Tuning a minibinder against a Rhizobium lyase family protein

The starting design is a 71-residue, three-helix minibinder that lays its first helix along a largely hydrophobic surface of its target. That target is a dimethylsulfoniopropionate lyase family protein, or possibly one domain of it, from an unclassified Rhizobium. Every structure and outcome here is computed, and nothing has been measured in an assay.

Target sequence: MPKRIAGKVFEKLIRPGRFALAESSSALSAQMSETFDSALGSLSHSTGILGDLRQNFHALTRNFEWTRSPSGPFASCNFDSGHAHAVLVGPGGIEERSDVRIGMLLMAPFTRFPDHIQYQARSFLALSPMEFSATQEGWKRVSIGELSYCGAGELVALRSVSKPLLCLWCNMERR

Starting design: SASKLNISSLILNIAILLFKVFKNNGGGGSDDKKKKKLKKELKEAIKDRKEAFSDDEEFEEFVEKILERIR

The predicted pose of the binder on its target:
């Protein structure tokens, strides 16, 4: 399942969307900016594609439109101030299109994203160590470069431990 | 122009990462035909984004880098 979503999203990326380049109107707080730098630091020893992505994130720092999600069940007490996400591809993304969504999630250390129902099936690609829970089977440790999967209608949660969490998420967009 | 290059590079690097994860999680199968098809599709994605590059040298350098990563 994780590789099917990744493969489908890859196939859509063949055709470019429209670039919506603009200076961001919603910057990270100072604490979350340091969190982002720390998360990218986890990629500092990476070569190849992960190193290239680290450079891309640095070059586009002022172009990400950072937003936040409402809190919810079992969120850590620091969730509201300790998370941010940005859409990279899709509606509201840096590359505008209607067929896929790709975004990133950033969380401070020791932060739990609330339990939530994932409407669309979604794959999560770790760019930092993280823990992932879907289908109520407990927490699974996920390493940099690994995929996790949540099916449509499934309950999902994510959390960081001692290091910041950074991941990419992707799904097929509804028509 | 530099900003368009940065965006295109980000999106293509995400595509490469998704391709690699797709290939690796598919196991060690000997489906050379499927692998060849995916490489062809990645090359087309690079070509479709050529206008983000300021000249042919920038484009060819990026293509060379990508091909090295998907060997």
């Amino acid at each position: 399942m994780p590789k099917r979503i990744a493969g489908k999203v890859f196939e859509k990326l063949i055709r470019p969307g429209r670039f919506a380049l603009a200076e961001s109107s919603s910057a990270l707080s100072a604490q979350m900016s340091e969190t982002f730098d720390s998360a990218l630091g986890s990629l500092s020893h990476s070569t190849g594609i992960l190193g290239d992505l680290r450079q891309n994130f640095h070059a586009l720092t002022r172009n990400f439109e950072w937003t936040r999600s409402p809190s919810g069940p079992f969120a850590s007490c620091n969730f509201d101030s300790g998370h941010a996400h940005a859409v990279l591809v899709g509606p509201g993304g840096i590359e505008e299109r209607s067929d896929v969504r790709i975004g990133m999630l950033l969380m401070a250390p020791f932060t739990r994203f609330p339990d939530h129902i994932q409407y669309q099936a979604r794959s999560f690609l770790a760019l930092s160590p993280m823990e992932f829970s879907a289908t109520q089977e407990g927490w699974k440790r996920v390493s940099i470069g690994e995929l996790s999967y949540c099916g449509a209608g499934e309950l999902v949660a994510l959390r960081s431990v001692s290091k910041p969490l950074l991941c990419l998420w992707c799904n097929m967009e509804r028509r | 122009s530099a900003s368009k290059l940065n965006i295109s590079s980000l999106i293509l690097n995400i595509a490469i990462l998704l391709f690699k994860v797709f290939k690796n999680n598919g196991g060690g199968g000997s489906d050379d035909k499927k692998k060849k098809k995916l490489k062809k599709e990645l090359k087309e994605a690079i070509k479709d984004r050529k206008e983000a590059f300021s000249d042919d040298e920038e484009f060819e350098e990026f293509v060379e880098k990508i091909l090295e990563r998907i060997r």

On helix 1, binder I7 and L10 share the target's L60, while binder I11, I14 and L17 reach strand residues V89, L168 and L125, respectively. Helix 2 runs past the target's I14 and P16, and helix 3 forms salt bridges with target D52.

Each mutant is built on the best design so far, called the reference, and compared with it. Substitutions always refer to binder residues.

Mutant 1. Does L17→F, on helix 1, undermine what the starting design already does well? Prediction: no, it keeps pace. The leucine lies against target I49, L50 and L125. Phenylalanine keeps I49 and L125 but loses L50, while binder V21 picks up target A6. This greasy patch seems to accept an aromatic ring without rewarding it, and the reference is unchanged.

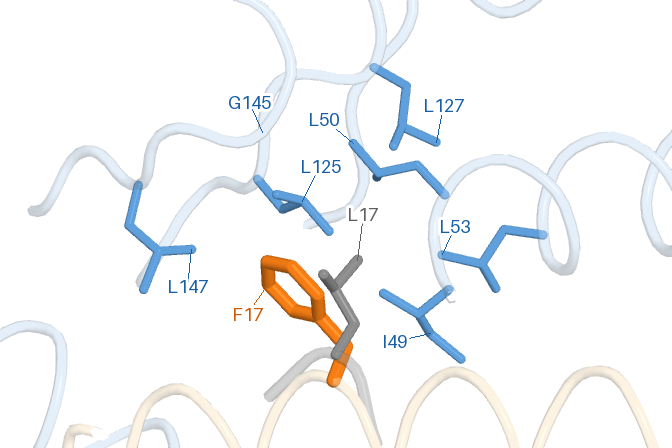
L17→F near target I49, L50 and L125, with the old side chain in gray, the new one in orange and target residues in blue. Only one of the repeated predictions is pictured each time, with dashes for its possible hydrogen bonds; only those that persist from model to model count as bonds in the text.

Mutant 2. What do F19→Y on helix 1 and R49→E on helix 2 do to binding? Prediction: they weaken it. In the reference, binder F19 touches target F10. Binder R49 hydrogen bonds to the backbone of target L13, leans on P16 and forms a salt bridge with E95, though it also lies near the positive R97. The mutant cannot be placed reliably, so its contacts are unknown. Glutamate could repel target E95, and tyrosine adds a hydroxyl at a nonpolar contact, but neither can be blamed separately. Both are dropped.

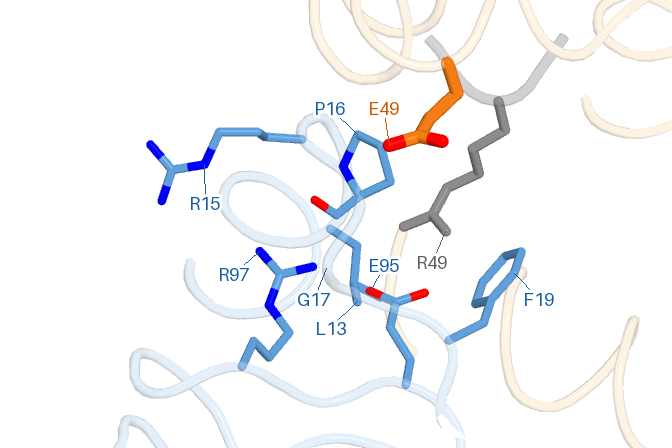
R49→E near target L13, P16, E95 and R97, with the mutant laid onto the earlier design's pose.

Mutant 3. Does I14→W, on helix 1, bring about stronger binding than the reference? Prediction: no, binding weakens. Isoleucine meets target L168, and tryptophan extends that to V9, L13, I102 and C170. Its neighbours rearrange, however. Some find new partners, but binder I7 loses target L21, binder L10 loses target L60, and binder L18 loses target V9. The bulky ring may disturb how the helix is seated, so a side chain that touches more need not fit better. Isoleucine stays.

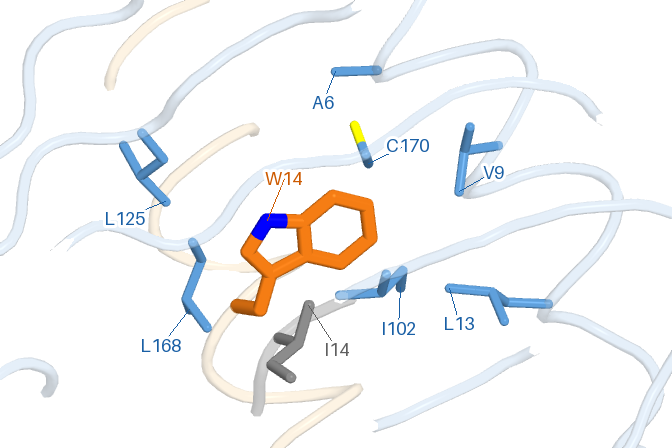
I14→W among target V9, L13, I102, L168 and C170.

Mutant 4. Does L17→I leave binding intact? Prediction: yes, essentially untouched. Isoleucine keeps target I49 and L125 and trades L50 for L53, which binder N13 no longer touches. Together with the phenylalanine result, this suggests that position 17 tolerates different hydrophobic shapes. The reference keeps its leucine.

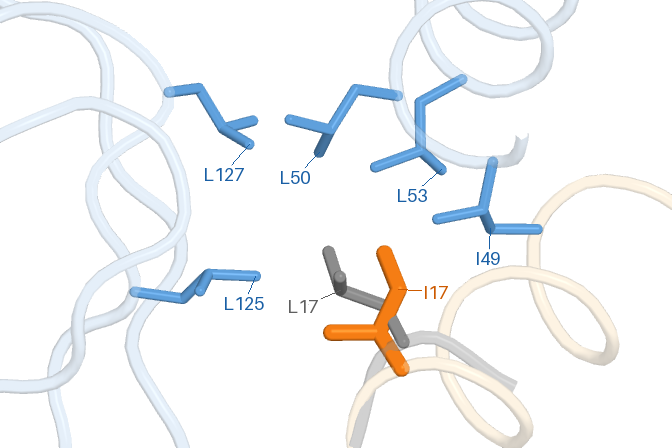
L17→I beside target I49, L50, L53 and L125.

Mutant 5. How do N13→S on helix 1 and E41→Q on helix 2 affect complex formation? Prediction: complex formation is favoured. Serine retains the asparagine's contacts with target I49 and L53 but gives up its hydrogen bond to target N56, which now bonds to binder N6. Glutamine rests against target I14, as glutamate did. A smaller residue at 13 may ease the fit, and removing a charge at 41 may suit its nonpolar neighbour, but their contributions cannot be separated. Both enter the new reference.

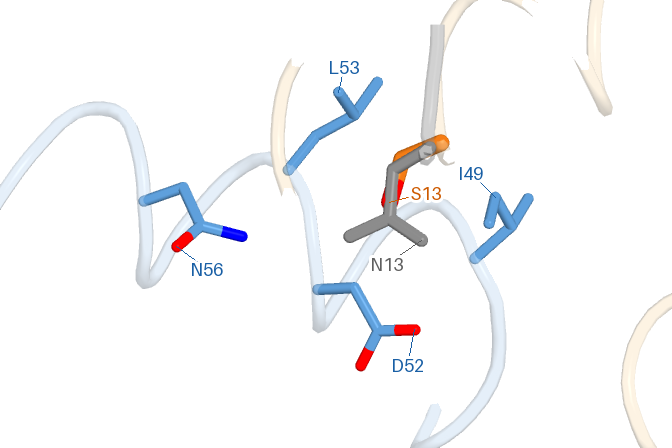
N13→S near target I49, D52, L53 and N56.

Mutant 6. Would L18→Q, on helix 1, help or hurt the interaction? Prediction: it hurts, and badly. Leucine nestles against target A6 and V9, whereas the glutamine mutant yields no trustworthy placement. A plausible reading is that a flexible amide gives up the leucine's packing and finds no hydrogen-bond partner to compensate. Leucine is retained.

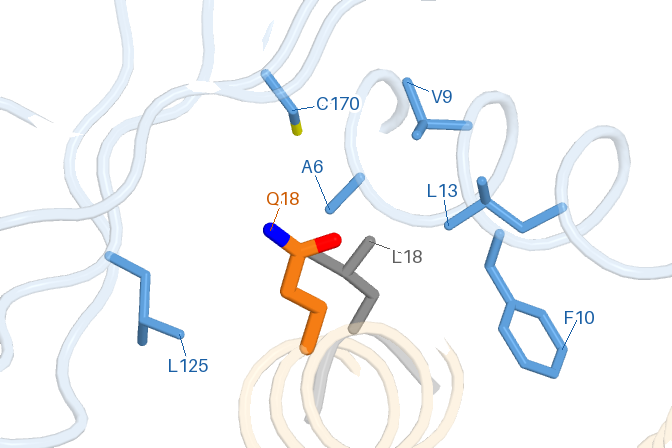
L18→Q near target A6, V9, F10 and L13.

Mutant 7. Does R69→K, on helix 3, undermine what the reference does well? Prediction: yes, it sets binding back. Both side chains touch target G48 and I49 and form a salt bridge with D52, so the contacts do not explain the loss. Arginine's broad guanidinium group may pair better with the aspartate, though that is only an inference. Arginine stays.

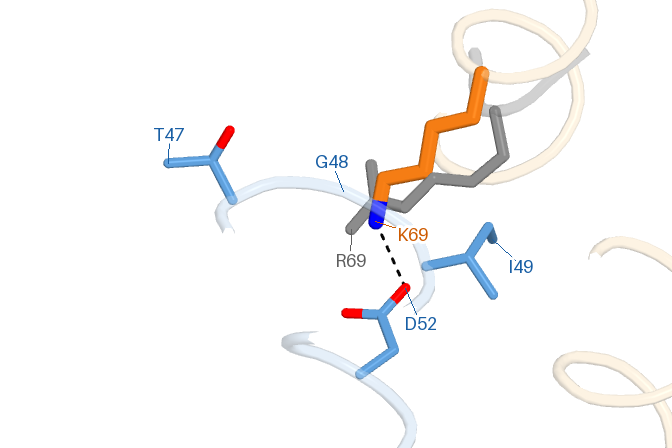
R69→K beside target G48, I49 and D52.

Mutant 8. What does S9→K, on helix 1, do to binding? Prediction: nothing notable, as binding holds steady. Serine hydrogen bonds to target N56, and with lysine the link becomes a backbone hydrogen bond. Binder S13 gains a bond to N56 as binder N6 loses one, and contacts with target L21 and I49 slip away. Target N56 appears able to switch partners at little cost. The substitution is not carried forward.

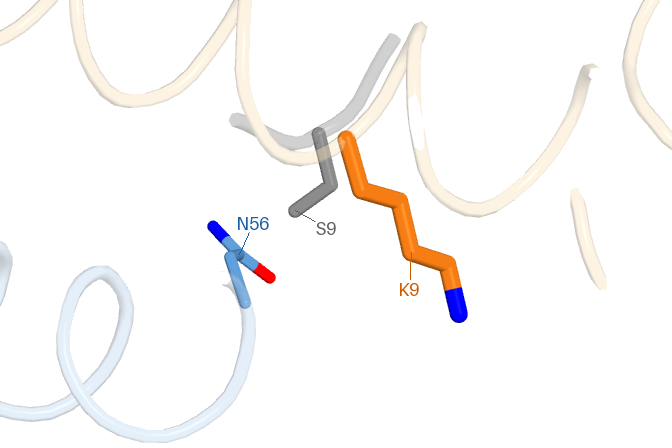
S9→K next to target N56.

Mutant 9. Does K50→R, on helix 2, bring about stronger binding than the reference? Prediction: yes, stronger binding results. Neither lysine nor arginine makes a lasting contact with the target. Elsewhere on that helix, binder Q41 gains target F10 and binder A52 gains target F19, while on helix 1, S13 loses target I49. The effect looks indirect, perhaps a small change in how helix 2 settles. R50 joins the reference.

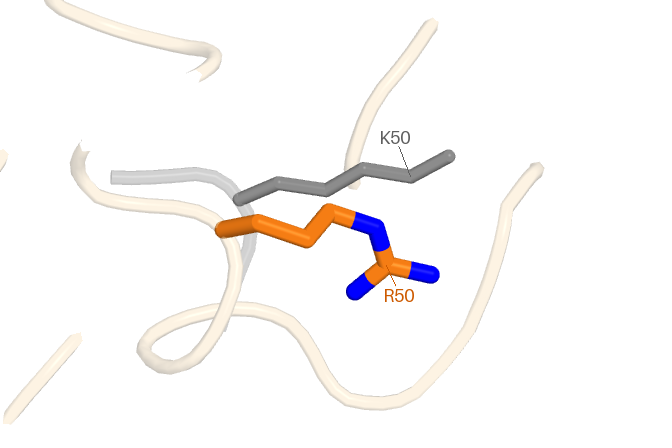
K50→R, with no target residue close enough to be drawn.

Mutant 10. Does L42→M, on helix 2, leave binding intact? Prediction: yes, and it improves it. Leucine has no consistent contact with the target, but methionine reaches target F10. Its longer, unbranched side chain probably spans a gap that leucine cannot, and methionine generally sits well against aromatic rings. This mutant becomes the reference.

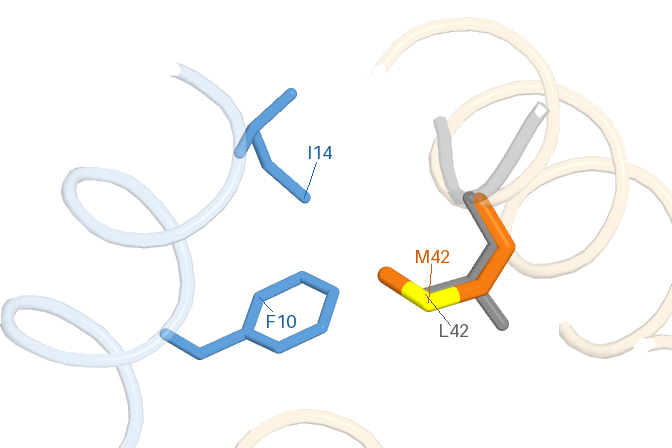
L42→M near target F10 and I14.

Mutant 11. What becomes of complex formation with K4→F on helix 1 and A45→M on helix 2? Prediction: it is strongly disfavoured. Lysine lies along target F19, and phenylalanine adds L21. Alanine faces target I14, and methionine adds F10 and L13. Meanwhile binder A15 loses target L13, binder E51 loses target F19, and binder R49 loses a hydrogen bond to the backbone of target I14. The larger side chains may displace useful contacts, though this pair alone cannot show which is responsible. Neither is kept.

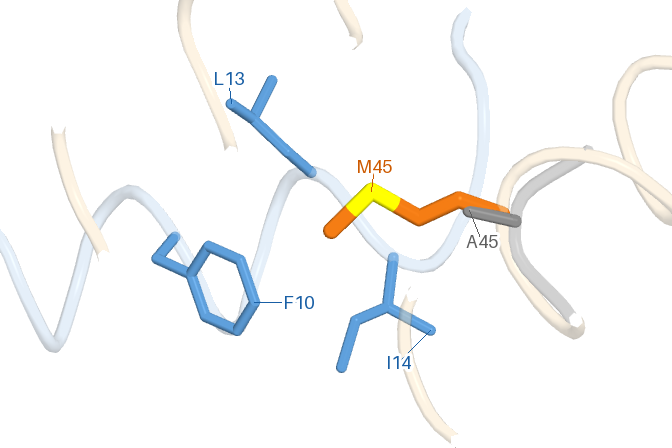
A45→M, from the double mutant, against target F10, L13 and I14.

Mutant 12. Would A45→M alone help or hurt? Prediction: it hurts severely. Methionine again spreads from target I14 onto F10 and L13. Again binder A15 loses target L13 and binder R49 loses its bond to the target I14 backbone, and a new salt bridge from binder K65 to target D52 does not make up the difference. This substitution is thus sufficient for a large predicted loss. Alanine, which stays, probably lets helix 2 approach closely.

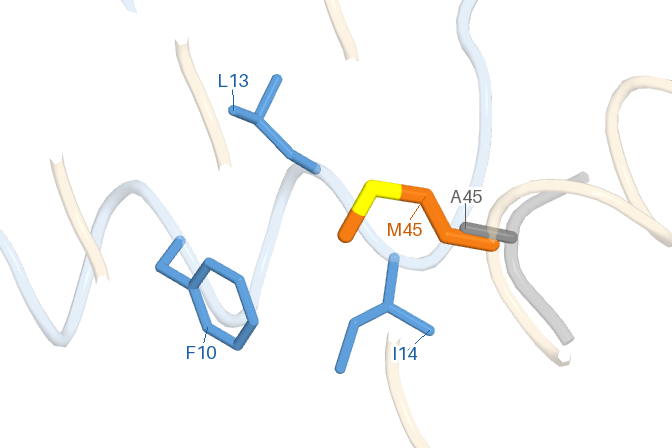
A45→M on its own beside target F10, L13 and I14.

Mutant 13. Does K4→F alone undermine what the reference does well? Prediction: yes, it undermines it. The ring keeps the lysine's contact with target F19 and adds L21. Binder E51 and A52 both lose target F19, although binder R49 gains it. Helices 1 and 2 share that target residue, and a rigid ring may disrupt an arrangement that flexible lysine allows. K4 remains.

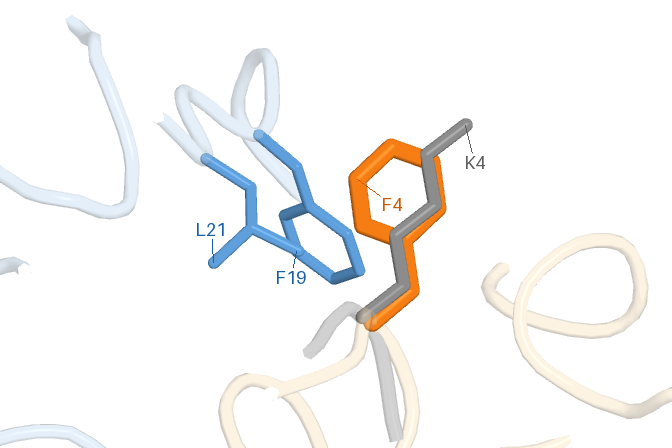
K4→F beside target F19 and L21.

Mutant 14. What does L10→N on helix 1, combined with A45→M, do to binding? Prediction: it weakens binding greatly. Leucine sits among target N56, F57, L60 and F64. Asparagine hydrogen bonds to N56 and still touches L60, but loses both aromatic partners. Methionine again reaches target F10, L13 and I14, and the binder shifts on the target. Asparagine looks ill suited to this pocket, but A45→M already causes a large predicted loss by itself, so the cost of L10→N is unknown. Both are discarded.

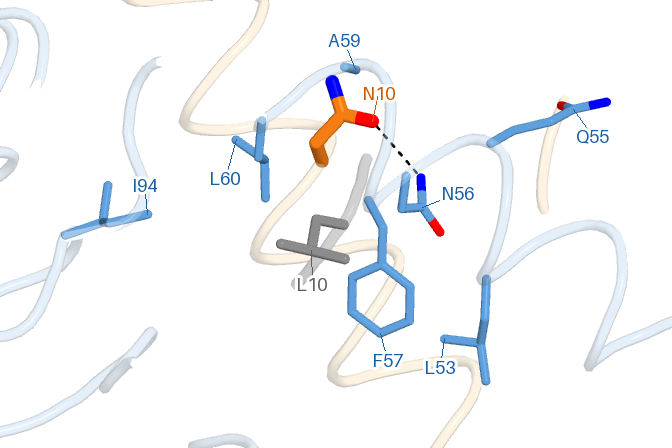
L10→N near target N56, F57 and L60.

Mutant 15. Do S8→T and L18→H, both on helix 1, bring about stronger binding? Prediction: no, binding roughly matches the reference. Serine and threonine alike only graze target F19. At position 18, leucine's contact with target V9 gives way to histidine contacts with A6, F10 and L125. Binder F19 and L38 lose target F10, while binder I14 gains it. Polarity alone therefore seems not to explain the L18→Q result. A flat ring may pack where glutamine cannot, although S8→T could also contribute. The reference stands.

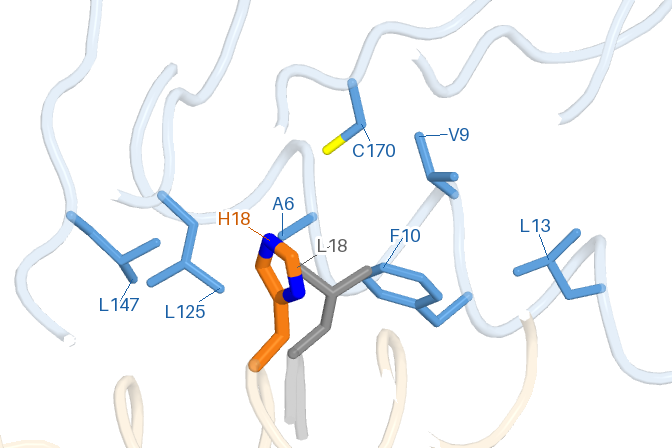
L18→H among target A6, V9, F10 and L125.

Mutant 16. Does N25→D, in the loop after helix 1, leave binding intact? Prediction: yes, it is about the same. Both residues merely brush target K3, and no salt bridge forms despite the opposite charges. Binder E44 gains a contact with target I14. A charge at this edge is probably too loosely held to matter, and the substitution is not adopted.

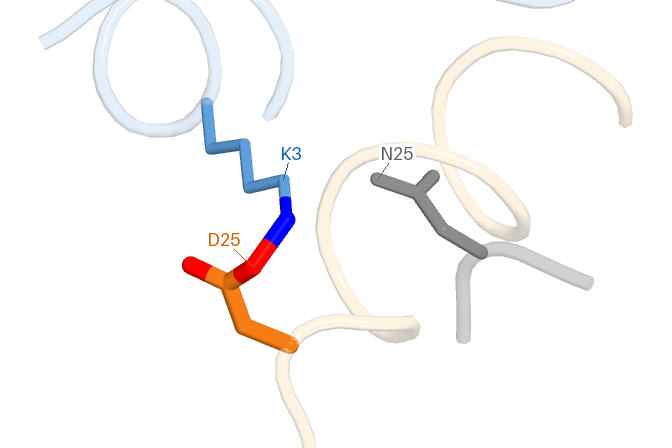
N25→D near target K3, with the old binder laid onto the new pose.

The best design overall is mutant 10, which carries N13→S, E41→Q, K50→R and L42→M. It is predicted to bind far better than the starting design, and its interface is modelled with confidence.

Final design: SASKLNISSLILSIAILLFKVFKNNGGGGSDDKKKKKLKKQMKEAIKDRREAFSDDEEFEEFVEKILERIR

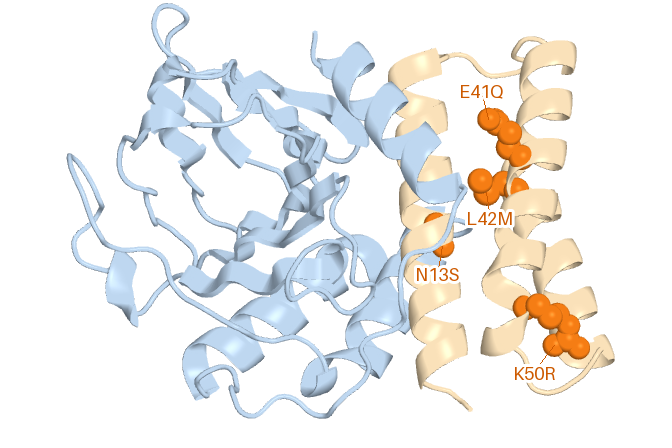
The final complex, with the target in pale blue, the binder in pale orange and the side chains that differ from the start as orange spheres.

The predictions favour a hydrophobic face on helix 1. Binder I7 and L10 cover the region around target L60, I14 meets target L168, and L18 and F22 lie along the target helix bearing V9 and F10. Position 17 accepts leucine, isoleucine or phenylalanine. Position 18 suits leucine and tolerates histidine, at least alongside S8→T.

On helix 2, the predictions favour methionine at 42 to reach target F10, a small residue at 45 facing target I14, and arginine at 50, apparently for indirect reasons. Serine at 13 and glutamine at 41 are favoured as a pair. Binder R49 and R69 supply salt bridges to target E95 and D52, with arginine preferred over lysine at 69.

The computed results argue against glutamine at 18, against F19→Y combined with R49→E, and against added bulk where the fit is already close: phenylalanine at 4, tryptophan at 14 and especially methionine at 45. In these models, a new contact helps when it fills a gap and leaves its neighbours in place.